Side-chain swaps in a nanobody against a bacterial anti-sigma factor antagonist

Target, a bacterial anti-sigma factor antagonist: MDFESTSERILVLGIKELTSANAAAVKDDVRRCIRPGHRALDIDMSDVRILDSSGLGTLIALHKVMCQQNGLVRIMNPTPIVEQVLELTRLHRLLEITRQ

Starting nanobody, numbered sequentially along its chain: QVQLQESGGGLVQPGGSLRLSCAASGFTSTVLAEYWVRQAPEKGLEWVSTILQAVDDSYYKDSVKGRFTVSRDNAKNTLYLQMNSLKPEDAAQYYCATLILNPGLTEYRGQGTQVTVSS

Folding the sequences together gives this model.
């Protein structure tokens, strides 16, 4: 998992799954990289094929962090199954979904 | 094989409270999420709340936030929706639903329970 950062944006790269196996660690690592000036947390999910309830919980926790500083979380290039999970759970109403 | 049965609906006055229950049976696979949806006459399905059992976290439609609480009793395998300060616009058929991935996404939904709010 890698990070790219500007003064306003942090980009999370290299996530291959977001499940009970790693969701808490991803949450903690991303939170350590978020600075008060960040307005966008972009998560590249193009390689994520497995997303479970723990993974959804991490996304909600990061959403709450970004809301406290008037920012947002953007999910980049989700796979079709991940996008469907976000839509059915209505998490897509809290997060922004983007495609390249 | 998953079966969901809602109960606890009824008639209440505005400002009243109801607690809905959703008893579940027939589990086989990993549950992604459990949620409540509702449908008023001449309207489509409207999402109300979601609970993520694995992380014990929940989130709500803005119009019910602060009035409704979703919870779960793991020993009874039962999902609850506590509804306080009910308004006429909350009147609907309420359904519980379970989203499972195995290997495709499958949504199971009960037959619903009716909530009526009248003055």
């Amino acid at each position: 998992m890698d990070f790219e950062s500007t003064s306003e944006r942090i980009l999370v790269l290299g996530i291959k799954e977001l499940t009970s196996a790693n969701a808490a660690a991803v949450k903690d690592d991303v939170r350590r990289c978020i600075r008060p000036g960040h307005r966008a947390l972009d998560i590249d999910m193009s390689d994520v094929r497995i997303l479970d309830s723990s993974g959804l919980g991490t996304l909600i926790a990061l959403h709450k962090v970004m809301c406290q500083q008037n920012g947002l979380v953007r999910i980049m290039n989700p796979t079709p199954i991940v996008e469907q999970v976000l839509e059915l759970t209505r998490l897509h109403r809290l997060l922004e979904i983007t495609r390249q | 094989q998953v079966q969901l049965q809602e109960s606890g609906g009824g008639l209440v006055q505005p400002g009243g409270s109801l607690r809905l229950s959703c008893a579940a049976s027939g589990f086989t696979s990993t549950v992604l999420a459990e949620y409540w949806v509702r449908q008023a006459p001449e309207k489509g399905l409207e999402w109300v709340s979601t609970i993520l059992q694995a992380v014990d976290d929940s989130y709500y439609k803005d119009s019910v936030k602060g009035r409704f609480t979703v919870s779960r009793d793991n020993a009874k395998n039962t999902l609850y929706l506590q509804m306080n300060s009910l308004k006429p616009e909350d009147a609907a058929q309420y359904y519980c639903a379970t989203l499972i991935l195995n290997p495709g996404l499958t949504e199971y939904r009960g037959q619903g329970t009716q909530v009526t709010v009248s003055s």

All structures and binding changes here are computational predictions, not measurements.

1. Is binding preserved with alanine in place of the binder's Leu105? Prediction: Yes, essentially preserved. In CDR3, the third binding loop, leucine rests against the target's helical Ile81, Gln84 and Val85. Alanine only grazes them, so that packing seems dispensable here. The starting design remains the current lead.

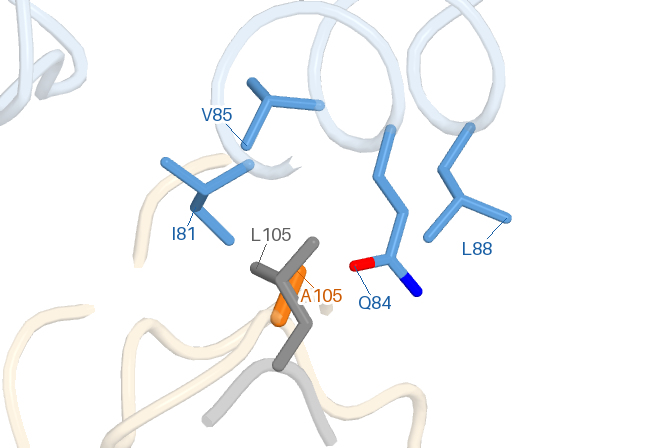
Alanine in place of Leu105, with the old side chain gray, the new one orange, and target Ile81, Gln84, Val85 and Leu88 blue. Throughout, dashed lines are the polar contacts of just the one model drawn; the text goes by what most predictions agree on, which may be fewer bonds.

2. What is the binding outcome of isoleucine in place of the binder's Val31? Prediction: Essentially unchanged binding. Both side chains merely brush target Ser53 from CDR1, so the extra carbon probably has little to grip. The swap is dropped.

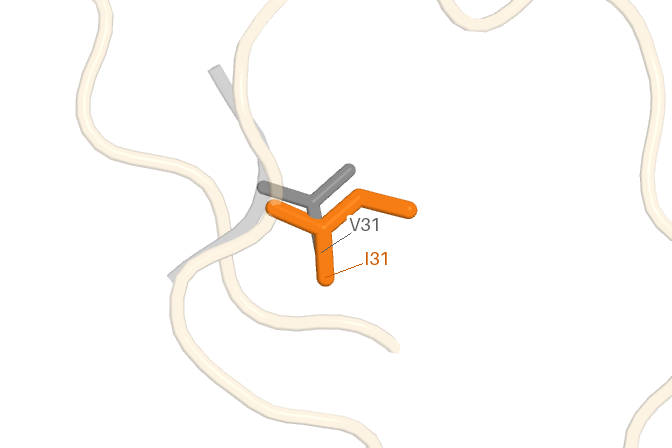
Isoleucine in place of Val31, with no target residue near enough to draw.

3. How do isoleucine in place of Leu32 and tyrosine in place of Leu52 affect the nanobody's bound state? Prediction: It is greatly destabilised. In the current lead, Leu32 of CDR1 meets target Asp52 and Val85 and makes a backbone hydrogen bond to Ser53, while Leu52 of CDR2 meets target Leu56. The candidate cannot be placed reliably on the target, leaving the cause unclear. Neither swap is kept.

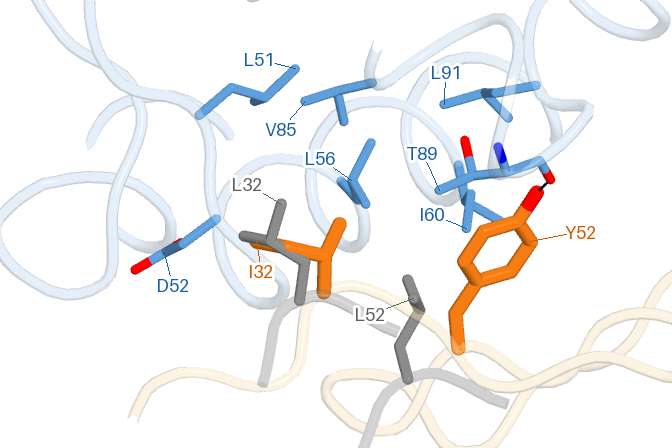
Isoleucine in place of Leu32 and tyrosine in place of Leu52, near target Asp52, Leu56, Ile60 and Val85.

4. Should the nanobody keep, gain or lose binding with phenylalanine in place of Leu52 and valine in place of Ala54? Prediction: Likely to keep it. In CDR2, the new ring trades target Leu56 for Ile60, Thr89 and Leu91, while valine retains alanine's contact with target Ser53. Binder Leu32 picks up target Leu56, but binder Tyr59 leaves target Ile60, and both lose their hydrogen bonds. Gains and losses may cancel, and the current lead stands.

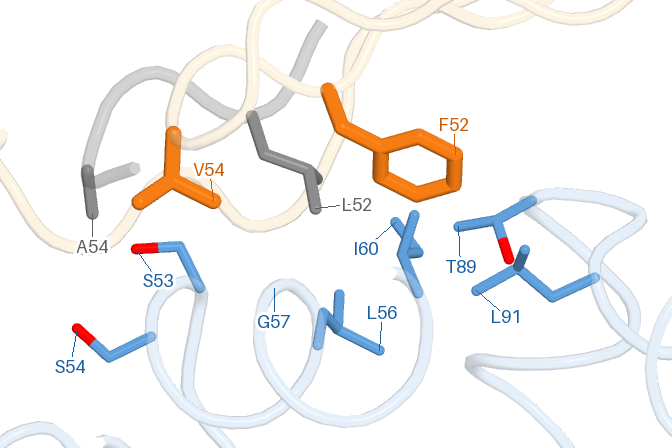
Phenylalanine in place of Leu52 and valine in place of Ala54, near target Ser53, Leu56, Ile60, Thr89 and Leu91.

5. Does the nanobody bind more strongly with methionine in place of Leu99 and arginine in place of Leu105? Prediction: No, it appears to bind far more weakly. These CDR3 leucines cover a largely nonpolar target helix, Leu99 at Leu88 and Leu105 at Ile81, Gln84 and Val85. Arginine's charge may suit it poorly, but no dependable pose emerges and neither swap is isolated. Both are discarded.

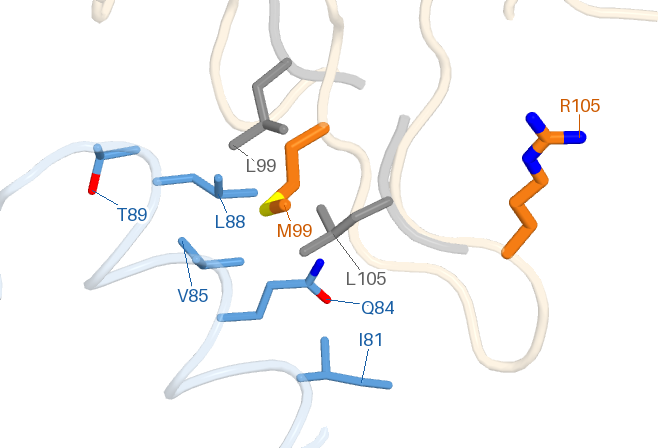
Methionine in place of Leu99 and arginine in place of Leu105, near target Ile81, Gln84, Val85 and Leu88.

6. Up, down or flat: where does binding go with phenylalanine in place of the binder's Asp57? Prediction: Sharply up. The CDR2 aspartate forms a salt bridge with target Lys64, whereas the ring lies against Ile60, Lys64 and Leu94. Burying nonpolar surface, perhaps including lysine's hydrocarbon stem, seems to outweigh losing the bridge, binder Leu32's hydrogen bond and binder Tyr59's contact with Ile60. This candidate becomes the current lead.

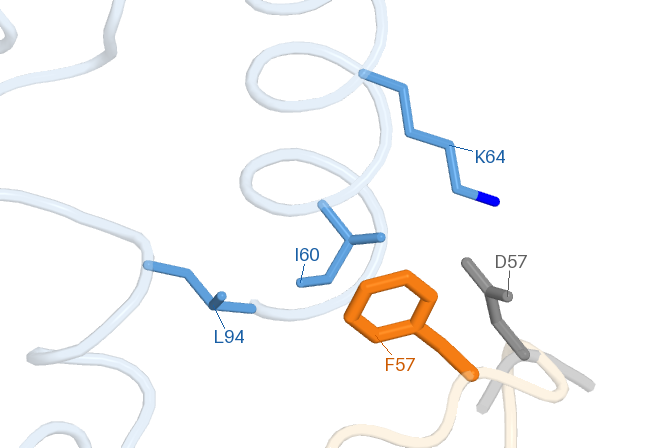
Phenylalanine in place of Asp57, near target Ile60, Lys64 and Leu94.

7. Is binding preserved with leucine in place of Ala54 and methionine in place of Phe57, both in CDR2? Prediction: No, it is reduced. Leucine sits more snugly on target Ser53, but methionine touches target Gly57 and Ile60, giving up Lys64 and Leu94. Contacts with target Thr89, Arg90 and Arg93 also thin out elsewhere. Losing the ring is a plausible cause, though not isolated. The current lead stays.

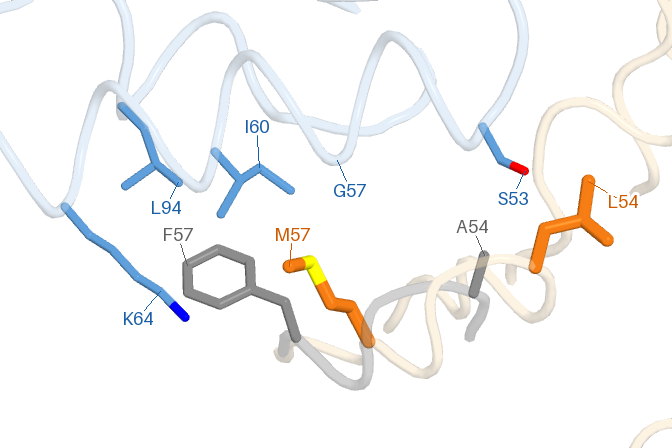
Leucine in place of Ala54 and methionine in place of Phe57, near target Ser53, Gly57, Ile60, Lys64 and Leu94.

8. What is the binding outcome for a nanobody with phenylalanine in place of Tyr59 and methionine in place of Leu101? Prediction: Improved binding. The CDR2 ring loses its packing and backbone hydrogen bond at target Thr89 but holds Arg90, Leu91 and Leu94. In CDR3, methionine settles onto target Ile81, which leucine only skims. Either swap could contribute, and both enter the current lead.

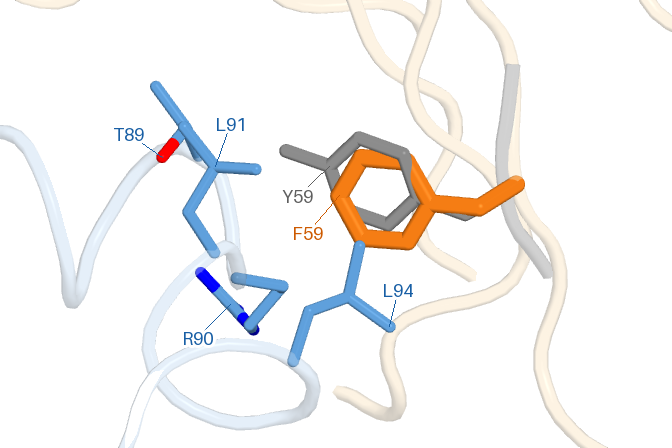
Phenylalanine in place of Tyr59, near target Thr89, Arg90, Leu91 and Leu94.

9. How do glutamine in place of Glu34 in CDR1 and arginine in place of Pro103 in CDR3 affect the bound state? Prediction: It is stabilised. Neither position touches the target consistently, before or after, so direct contacts do not explain this. The loops may shift: binder Leu32 gains target Ser53 and Leu56, and binder Ala54 gains Ser53, while binder Ala33 leaves target Thr89. Both swaps are carried forward.

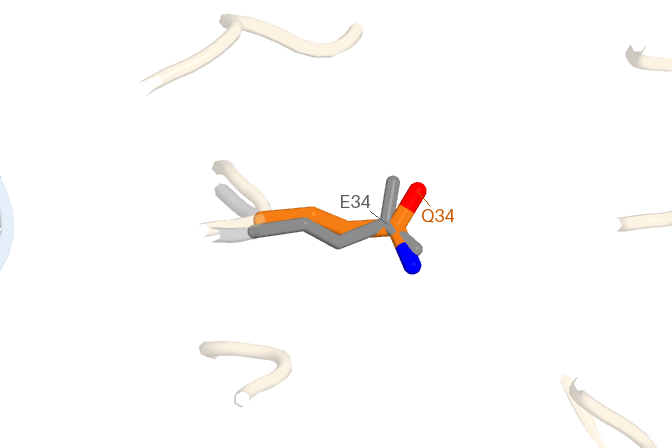
Glutamine in place of Glu34, with no target residue near enough to draw.

10. Should the nanobody keep, gain or lose binding with leucine in place of Phe59? Prediction: Likely to keep it. Leucine holds target Arg90 and Leu94 but not Leu91, and binder Leu99 adds target Val85. An aromatic ring therefore seems optional here. The current lead retains phenylalanine.

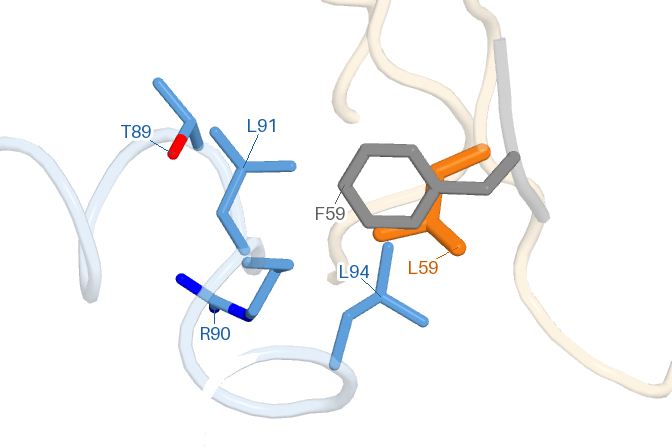
Leucine in place of Phe59, near target Thr89, Arg90, Leu91 and Leu94.

11. Does the nanobody bind more strongly with tyrosine in place of Phe59? Prediction: No, it appears to bind more weakly. Tyrosine keeps the ring's contacts and regains both packing on target Thr89 and the hydrogen bond to its backbone. Stripping water from the hydroxyl may cost more than that bond repays. Phenylalanine stays, and probably contributes to the gain in candidate 8.

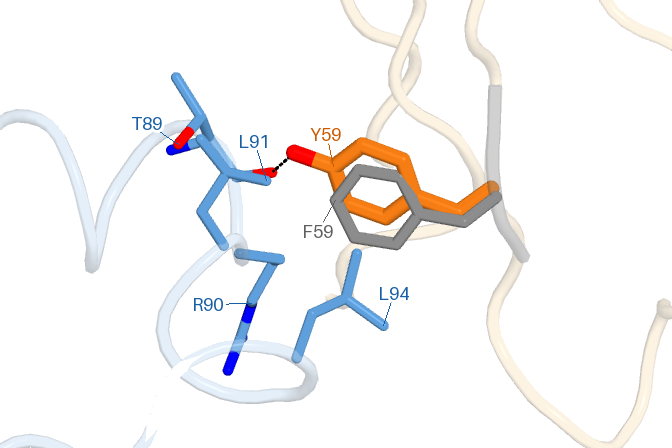
Tyrosine in place of Phe59, near target Thr89, Arg90, Leu91 and Leu94.

12. Up, down or flat: where does binding go with aspartate in place of Phe57 and tyrosine in place of Phe59 in the binder? Prediction: Far down. The salt bridge to target Lys64 and the hydrogen bond to Thr89 return, but Phe57's packing disappears and binder Leu32 and Thr50 lose contacts. The drop exceeds that for tyrosine alone, again suggesting that position 57 is better served by nonpolar bulk. Neither swap is kept.

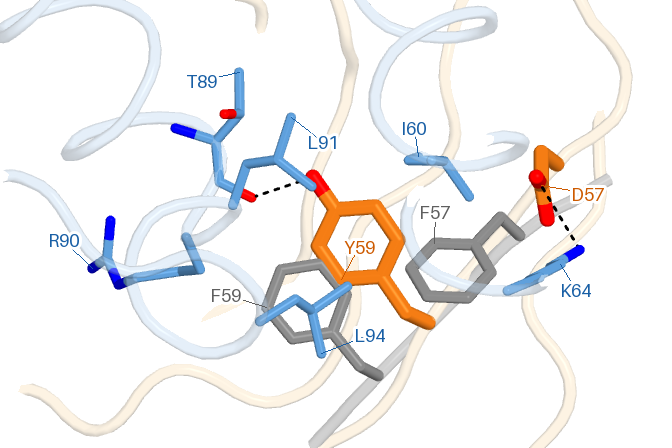
Aspartate in place of Phe57 and tyrosine in place of Phe59, near target Ile60, Lys64, Thr89 and Leu94.

13. Is binding preserved with aspartate in place of the binder's Leu105? Prediction: No, it is greatly reduced. Leucine's contacts with target Ile81, Gln84 and Val85 vanish, and aspartate makes no lasting ones. Since alanine is tolerated in the starting design, charge beside a nonpolar patch is a likelier cause than lost packing alone. Leucine stays.

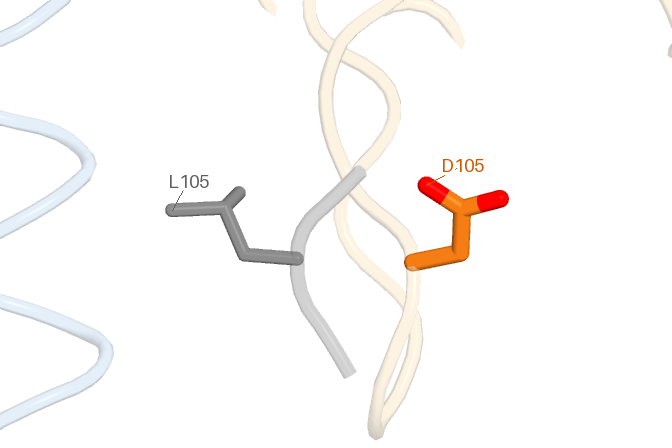
Aspartate in place of Leu105, with the old binder laid onto the new pose and no target residue near enough to draw.

14. What is the binding outcome for a nanobody with methionine in place of Phe59 and valine in place of Leu99? Prediction: Severely impaired binding. Methionine still meets target Arg90, Leu91 and Leu94, and valine still meets target Leu88, now joined by binder Leu105. The contacts do not account for the loss. The current lead is unchanged.

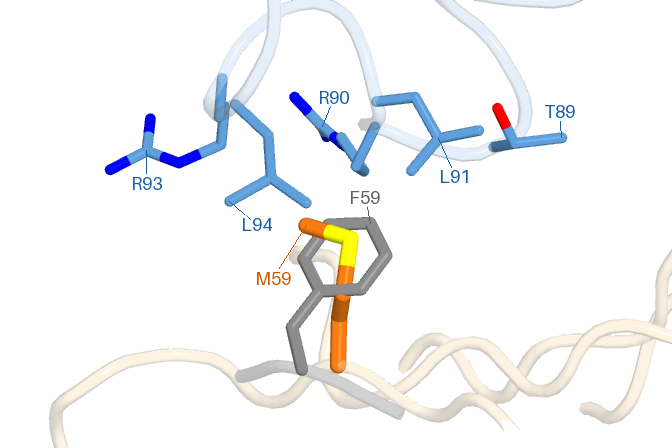
Methionine in place of Phe59, near target Arg90, Leu91, Arg93 and Leu94.

15. How do phenylalanine in place of Tyr35 and valine in place of Phe57 affect the nanobody's bound state? Prediction: It is strongly destabilised. Tyr35 in CDR1 hardly reaches target Leu88, whereas Phe57 spans target Ile60, Lys64 and Leu94. Valine may be too short for that job, but with paired swaps and no trustworthy pose this is tentative. Both are dropped.

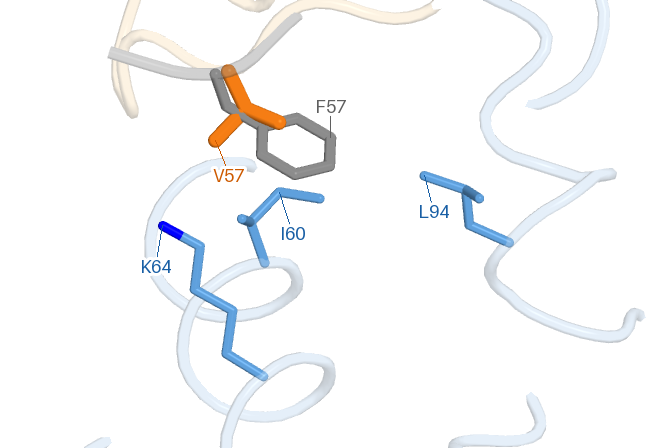
Valine in place of Phe57, laid onto the earlier design's pose beside target Ile60, Lys64 and Leu94.

16. Should the nanobody keep, gain or lose binding with serine in place of Phe59 and histidine in place of Leu105? Prediction: Likely to lose it heavily. Serine lets go of target Arg90, Leu91 and Leu94, and histidine retains only target Val85. Binder Phe57 also loses target Lys64, and binder Met101 moves from target Ile81 to Asp52. Disturbing two nonpolar patches together probably explains the loss. The current lead stands.

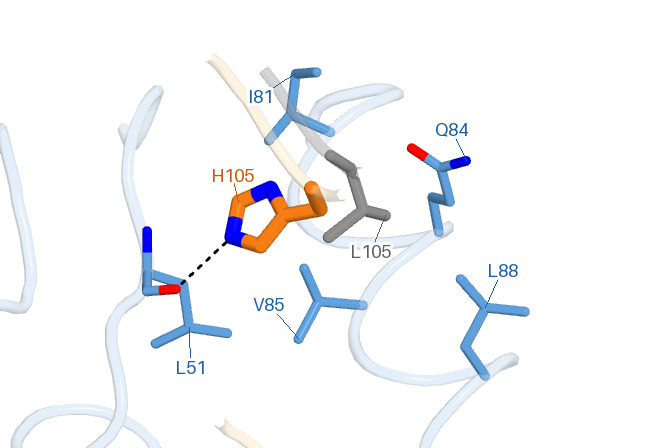
Histidine in place of Leu105, near target Leu51, Ile81, Gln84, Val85 and Leu88.

The best design overall is candidate 9, predicted to bind far better than the start through a confidently modelled interface. It carries Gln34, Phe57, Phe59, Met101 and Arg103.

Its sequence: QVQLQESGGGLVQPGGSLRLSCAASGFTSTVLAQYWVRQAPEKGLEWVSTILQAVDFSFYKDSVKGRFTVSRDNAKNTLYLQMNSLKPEDAAQYYCATLIMNRGLTEYRGQGTQVTVSS

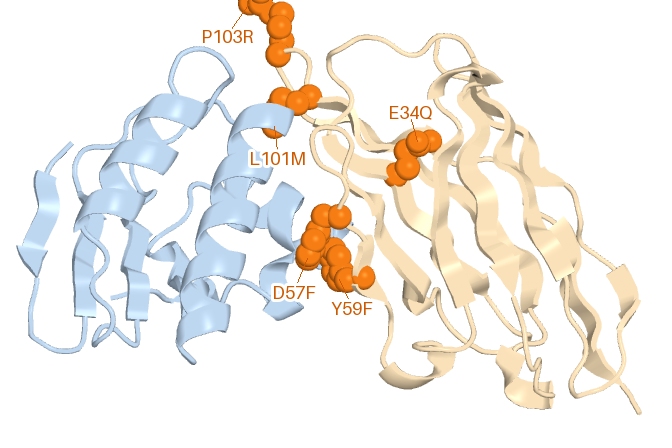
The whole final complex, with the target pale blue, the binder pale orange and side chains that differ from the start as orange spheres.

Against this target, the predictions favor nonpolar packing from CDR2. The clearest preference is phenylalanine at binder position 57, against target Ile60, Lys64 and Leu94. Position 59 suits phenylalanine or leucine against target Arg90 and Leu94. In CDR3, Leu99 covers target Leu88, Met101 covers Ile81, and Leu105 covers Ile81, Gln84 and Val85, although alanine at 105 is tolerated in the starting design.

Binder Leu32, Leu52, Ala54 and Val55 extend the packing around target residues 52 to 60. Binder Trp47 rests on target Arg90 and Arg93, binder Thr50 hydrogen-bonds to the backbone of target Thr89, and binder Asp62 pairs with target Arg93, though these three binder positions are never varied.

The predictions disfavor aspartate at binder positions 57 and 105 and tyrosine at 59, even where a salt bridge or hydrogen bond results. Methionine or valine at 57, methionine or serine at 59, and arginine or histidine at 105 also warrant caution, as do changes to Leu32 or Leu99, but that evidence comes only from paired swaps.